Side-chain recognition between a minibinder and a ferritin-like protein

The target is a ferritin-like domain-containing protein, with this sequence: MANDAMRELYVAELRDLYNAETQLTKALPKMAKAASNSELRQAFEEHLRQTSEQVSRLEQIFEMLEEKPTGKKCLGMEGLVKEGAETMKEDYEGSIMDAALIGAAQRVEHYEIAGYGTVREFAELLGEDEHVPLLEQTLEEEKETDEKLTQLAEQINVQAQEEAEGEEEGEGAEETPRRRASGNRSRRAA

The starting binder is a 63-residue design with two helices: MKDKFSRYIFLFRKSMRKARVEVFAMLMNATDEEDRKIYDKLLELLDEIDEILDKLEEEEEEQ

Computed backbone of the complex, before any changes:
């Protein structure tokens, strides 16, 4: 039947998402550790909890399908996670690292928005009425996370620029007063 | 095929996923640097266990 081919594609795309979510659960703690802004760290922690629930929703769908959730590696997410890891190796400090982490995280969210939008449409086409609300819930959670990251970026990017300007002014001021031989008030830029 | 083996791996992954969330919460709430190092190590070990589970599933599928 035509549904057999579309069902096979649907299951393959679900397996891709399952692997992508699994990779993300490992990356989020590392991103949170690299973040200095407390709201950004909390956002990564909250998203880890959401991602764990999103994996569980996929597992419910696989149980209904009587299919294994494993067997495919998501190459797209692997690339995004590797790009994030390369960013964390840079010597960006403070809010500059936070800005970079948000950019990496938003690429992940948009990848997932595309993926879940795709499988939700497949689920509707295939008449999988019990799958659709689960996929919709995850899709909406990813869209909300993306919006939250945008709001944080608006604040953090301005803060990063202000901190860079303040460090340049502080370095000049600290140089003038010398800060005493043992009492340097200069902070390392984070 | 061994559906029981696949069920064990499935349940183990679910437990590991819950553990990761809790260990990360402990890391975020830690006030002692030695505790943070321990929780970081636990997260690394969870990642390694996941890799072992991946290999076990790959071997089962190949058989």

The site is mostly helical. One stretch of the target presents T25, K26, P29, K30, A32 and K33, another runs from R41 through E45, L48, R49, S52, V55 and S56 to E59, and a loop adds K68 to G71. The binder's first helix lays R17, V21, F24 and M28 along this surface, while its second offers D40, D47 and D50 to the target's lysines and E57 to the loop. All structures and binding effects described here come from computation, and none has been measured. Each candidate makes two edits to the binder and is compared with the running best, at first the starting design.

The first candidate carries S6E and K14R, and predicted affinity increases. Both positions lie in the first helix, where the original serine only grazes target K68 and the lysine only grazes target E59. Each new side chain forms a salt bridge with that neighbor: glutamate supplies a negative charge for K68, and arginine offers E59 a broad, positively charged guanidinium group. Either could account for the gain. This candidate becomes the running best.

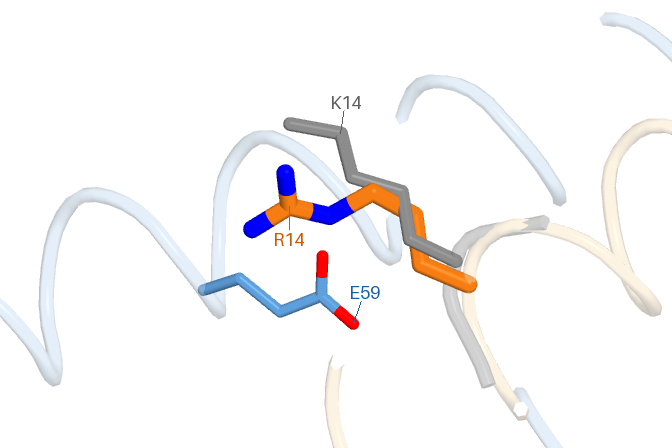
K14R beside target E59, with the old side chain in gray, the new one in orange and the target residue in blue. Throughout, dashed lines are the polar contacts of just the one model drawn; a bond that most other predictions lack is treated as absent in the text.

F24I with D47Y is predicted to weaken binding greatly. The model no longer places the binder with confidence, so the new contacts are unknown. Before the edits, F24 rests on target P29, A32 and L48 and the side chain of E45, while D47 in the second helix pairs with target K30. Isoleucine branches close to the backbone and may fit that patch poorly, and tyrosine has no charge for the lysine. Neither edit is kept.

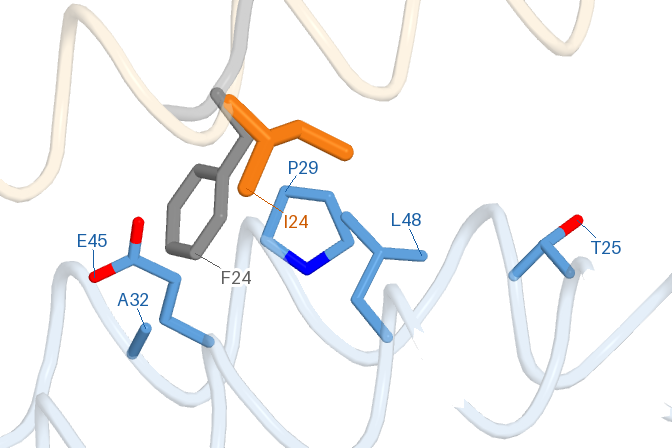
F24I laid onto the earlier design's pose, with target T25, P29, A32, E45 and L48.

With E6Q and D40P, predicted affinity decreases. Glutamine has glutamate's shape without its charge, and the salt bridge to target K68 fades to a marginal contact. Proline in the second helix gives up the salt bridge from D40 to target K33, and binder L27 also loses its hold on that lysine. Since proline lacks a backbone NH, helix distortion may add to the cost of the missing charges. The running best stands.

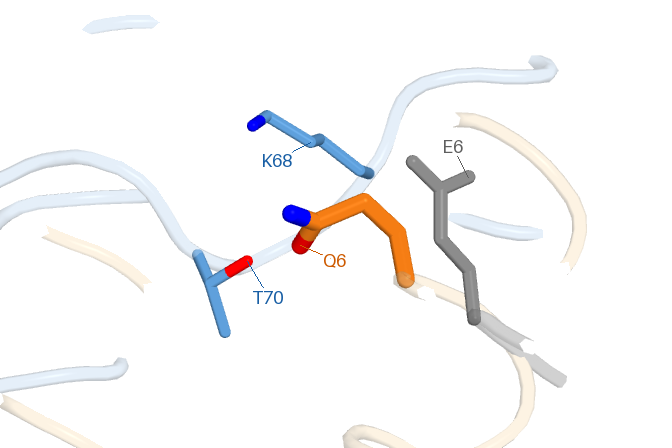
E6Q near target K68 and T70.

The pair A25S and L42M is predicted to strengthen binding. In the first helix, A25 hardly reaches target E45 and R49, whereas serine hydrogen bonds to both. A hydroxyl suits this spot because it is small and can both donate and accept a hydrogen bond. Binder R14 also settles against target E59. Position 42 has no lasting target contact before or after, so serine is the likelier contributor, though it is not tested alone. Both edits are carried forward.

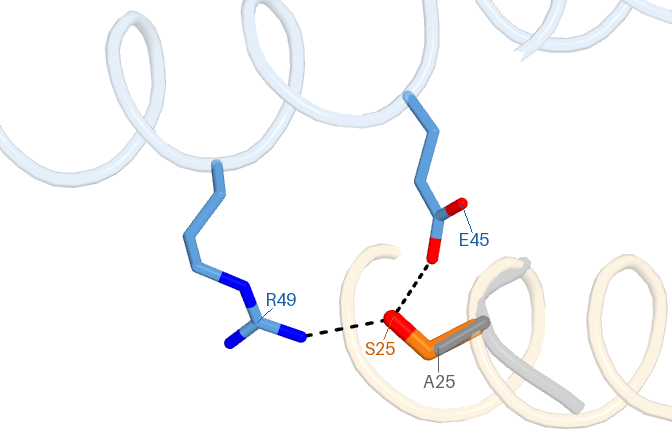
A25S with target E45 and R49.

When F24E is combined with D47N, predicted affinity decreases sharply, and again no reliable binding geometry emerges. Glutamate would bring a negative charge onto the largely nonpolar patch that F24 covers, close to the target's own E45. Asparagine removes the charge that pairs with target K30. The shares of the two edits cannot be separated, and both are dropped.

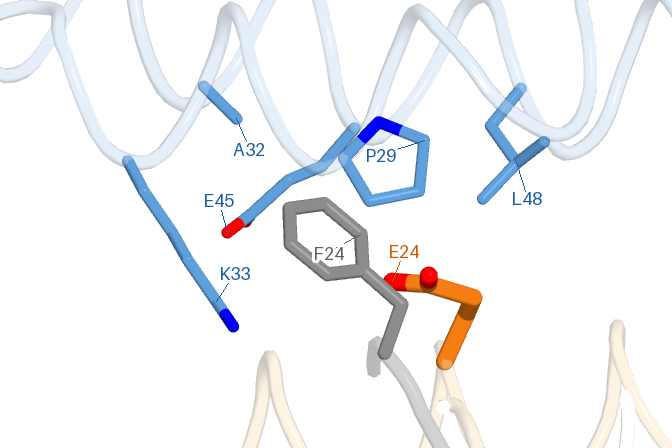
F24E among target P29, A32, K33, E45 and L48.

S15I and R36K leave predicted affinity essentially unchanged. Neither position, one in each helix, holds a steady contact with the target in either form. Elsewhere, binder R14 packs less against target E59 and binder S25 loses its hydrogen bond to target R49, apparently at little cost. The running best is retained.

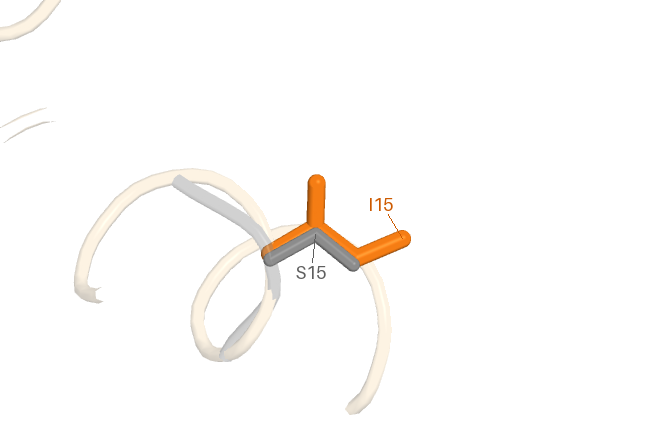
S15I, with no target residue close enough to be drawn.

D3Y together with R14H is predicted to diminish binding greatly. Position 3 stays clear of the target. At position 14, histidine keeps a hydrogen bond to target E59 but loses arginine's salt bridge and packing, as suits a shorter and usually neutral side chain. Nearby contacts rearrange: binder R17 leaves target T25 and gains a hydrogen bond to the backbone of S52, and binder K18 pairs with target E53. These gains evidently do not compensate, and the candidate is set aside.

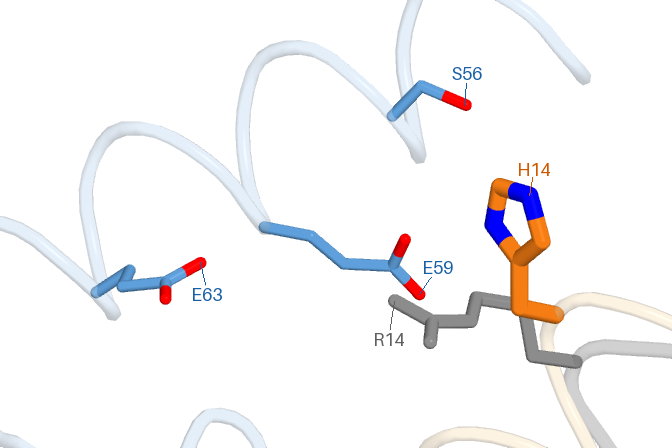
R14H near target S56, E59 and E63.

Predicted affinity decreases with F5M and R14K. Neither residue at position 5 engages the target. Lysine at position 14 preserves the salt bridge to target E59 but lacks arginine's packing against it. Taken with the first candidate and the histidine variant, this suggests that both charge and arginine's flat end group help here, although each comparison includes a second edit. R14 stays.

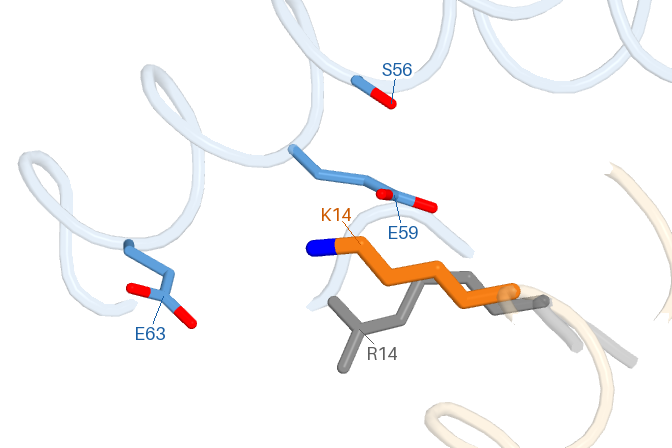
R14K near target S56, E59 and E63.

R17L and D40M are predicted to weaken binding by a wide margin. In the middle of the first helix, R17 lies against target T25, S52 and V55, hydrogen bonds to S52 and S56, and forms a salt bridge with E59. Leucine retains only the packing. Likewise, methionine at position 40 touches target K33 but cannot pair with its charge. The salt bridge from binder E22 to target R49 and the contact of binder L27 with K33 also disappear. Nonpolar contact seems a poor substitute for these polar interactions, and the edits are discarded.

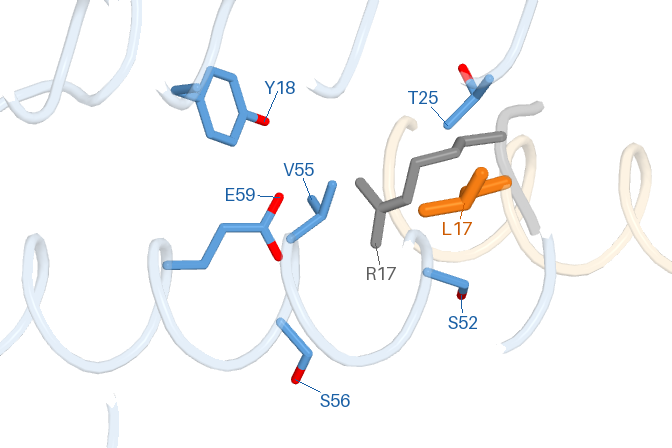
R17L with target Y18, T25, S52, V55, S56 and E59.

For F24M with D54E, predicted affinity increases. Methionine covers less than phenylalanine, keeping target P29 and L48 but not A32 or E45. In the second helix, D54 has no steady partner, while glutamate, one carbon longer, reaches target K26 to form a salt bridge. Binder R20 and E61 gain hydrogen bonds to target T25 and T70, respectively, although R14 loses its packing on target E59 and D47 its salt bridge to target K30. The new polar contacts plausibly outweigh the losses, and this is the new running best.

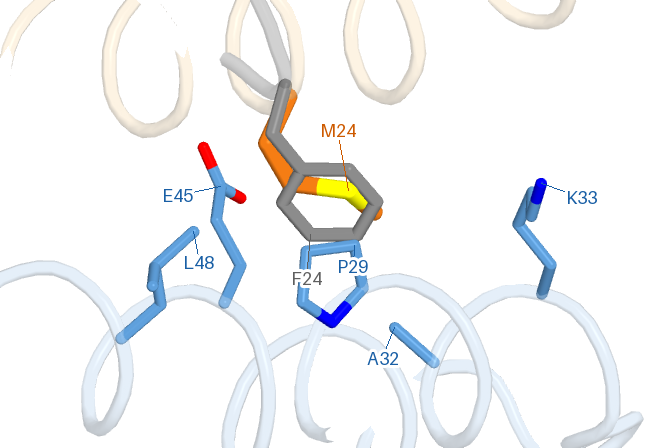
F24M among target P29, A32, K33, E45 and L48.

Introducing R17K and E61R is predicted to diminish binding. Lysine keeps the positive charge at position 17, yet merely lies against target T22 and V55, without arginine's hydrogen bonds or its salt bridge to E59. Near the binder's C-terminus, R61 rests on target G71 and gives up the hydrogen bond to T70. Binder R14 and D47 recover the contacts they had just lost, while L27 slips off target K33. Charge alone appears insufficient at position 17, and the running best is unchanged.

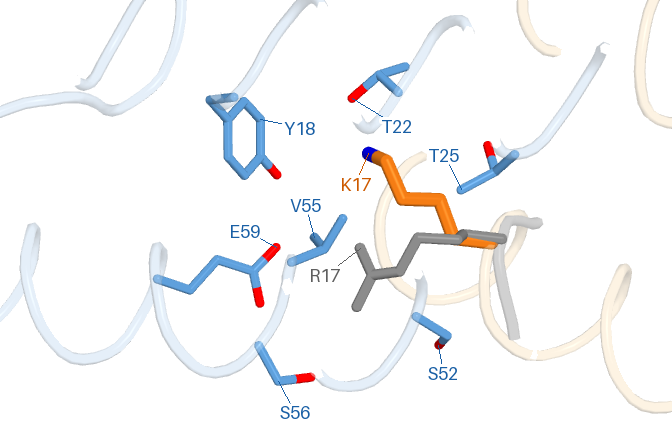
R17K with target Y18, T22, T25, S52, V55, S56 and E59.

The combination of F12L and M24L is predicted to boost binding. Leucine at position 24 keeps target P29 and L48 and regains A32 and E45, the same coverage that phenylalanine gave. Unlike isoleucine, it branches away from the backbone and sits comfortably in a helix. Position 12 makes no steady target contact, so any effect there is presumably indirect. Both edits join the running best.

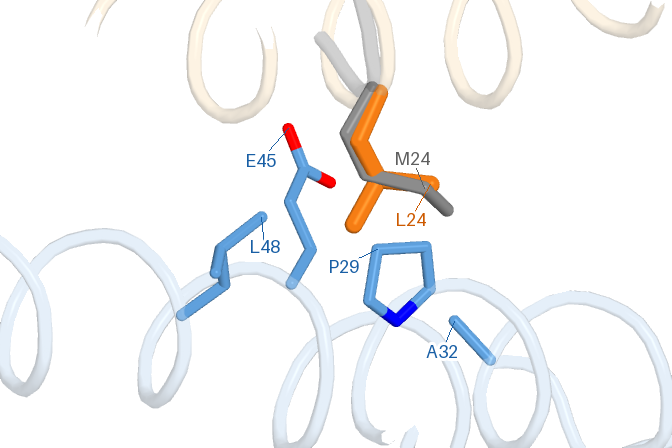
M24L against target P29, A32, E45 and L48.

L24M with R36K has no appreciable effect on predicted affinity. Methionine again gives up target A32 and E45, binder S25 loses its hydrogen bond to target R49, and position 36 remains out of contact. This tempers the previous result: leucine's wider coverage need not bring a gain, and F12L may have contributed in a way the contacts do not show. The running best keeps L24 and R36.

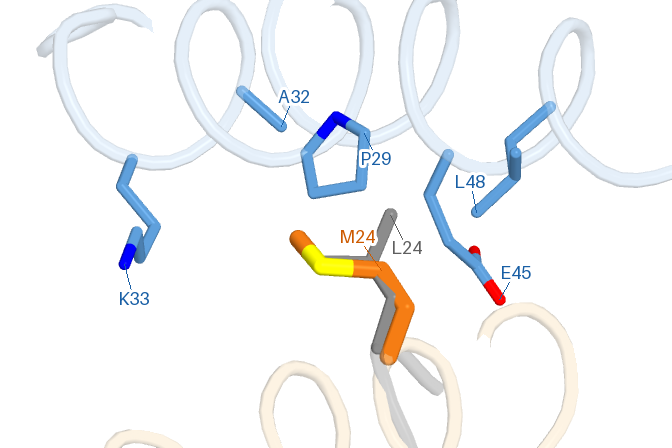
L24M among target P29, A32, K33, E45 and L48.

With R17M and E57T, predicted affinity decreases steeply. Like leucine, methionine at position 17 preserves the packing on target T25, S52 and V55 but none of the polar interactions. In the second helix, the shorter threonine no longer reaches target T70, and binder E61 lets go of that residue too. The candidate thus loses both the polar network around position 17 and this attachment to the loop, and it is not adopted.

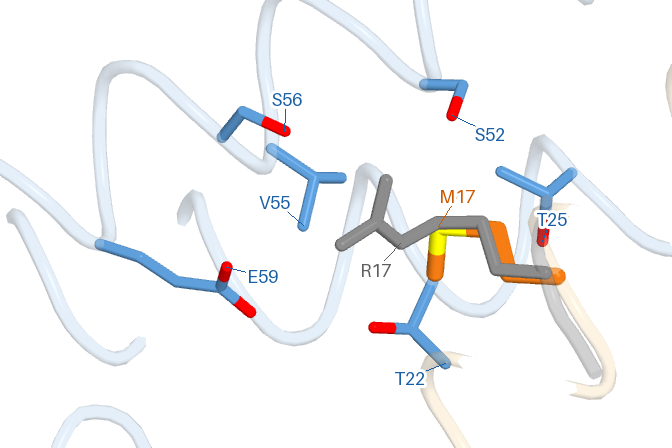
R17M with target T22, T25, S52, V55, S56 and E59.

Predicted affinity holds steady with N29R and I52K. At the end of the first helix, arginine turns a faint contact with target E45 into a salt bridge, while position 52 stays away from the target. Meanwhile, binder E54 loses its salt bridge to target K26 and binder E61 its packing on target T70. Gains and losses may cancel, and neither edit is carried forward.

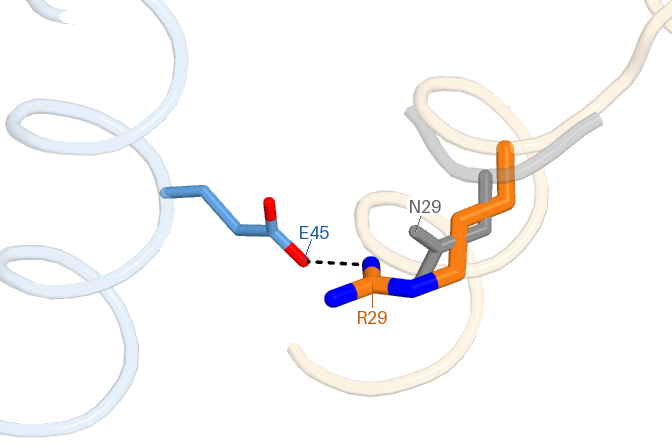
N29R beside target E45.

K4E and E51D produce no clear change in predicted affinity. Position 4 is out of contact either way. In the second helix, aspartate 51 forms a salt bridge with target K26 that glutamate did not. That lysine already pairs with binder D50 and E54, so another acid may have little to add. The running best remains in place.

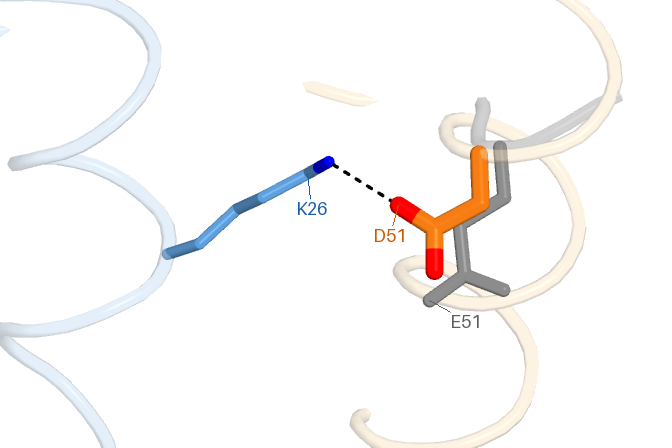
E51D beside target K26.

The best design overall is the candidate that introduced F12L and M24L. Relative to the start it carries S6E, F12L, K14R, F24L, A25S, L42M and D54E. Its interface is modelled with confidence, and its predicted affinity is far higher than that of the starting design.

Its sequence is: MKDKFERYIFLLRRSMRKARVEVLSMLMNATDEEDRKIYDKMLELLDEIDEILEKLEEEEEEQ

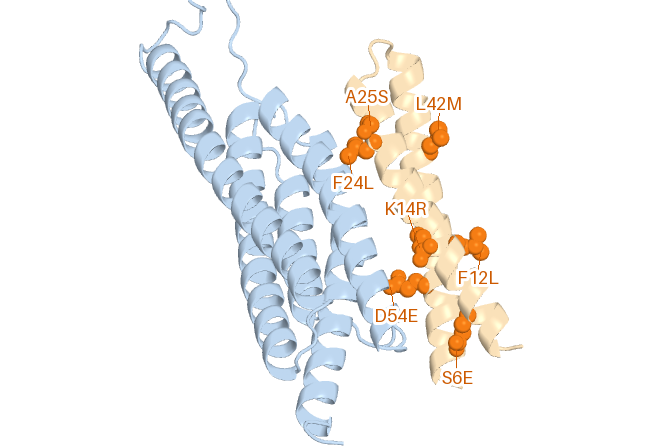
The final complex, with the target in pale blue, the binder in pale orange and the side chains that differ from the start as orange spheres.

The predictions favor a first helix that combines arginines with a nonpolar strip. Binder R17 appears central, joining packing with polar bonds to target S52, S56 and E59, and R14 supports it at E59. Every candidate replacing either arginine is predicted to bind less well, though always alongside another edit. Position 24 favors a hydrophobic side chain such as leucine or methionine over target P29 and L48, flanked by binder V21, L27 and M28. A small hydroxyl at position 25 suits target E45 and R49, and binder E22 also pairs with R49.

On the second helix, the predictions favor acids: D40 for target K33, D50 and E54 for target K26, and E57 and E61 against T70 in the loop. The early salt bridges from binder E6 and D47 do not persist in the final model, so their value is less certain. The changes to avoid are nonpolar residues or lysine at position 17, histidine or lysine at 14, removal of the acids at 40, 57 and 61, and, more tentatively, isoleucine or glutamate at 24. Extra salt bridges to target E45 or K26, which already have partners, bring no predicted benefit in these candidates.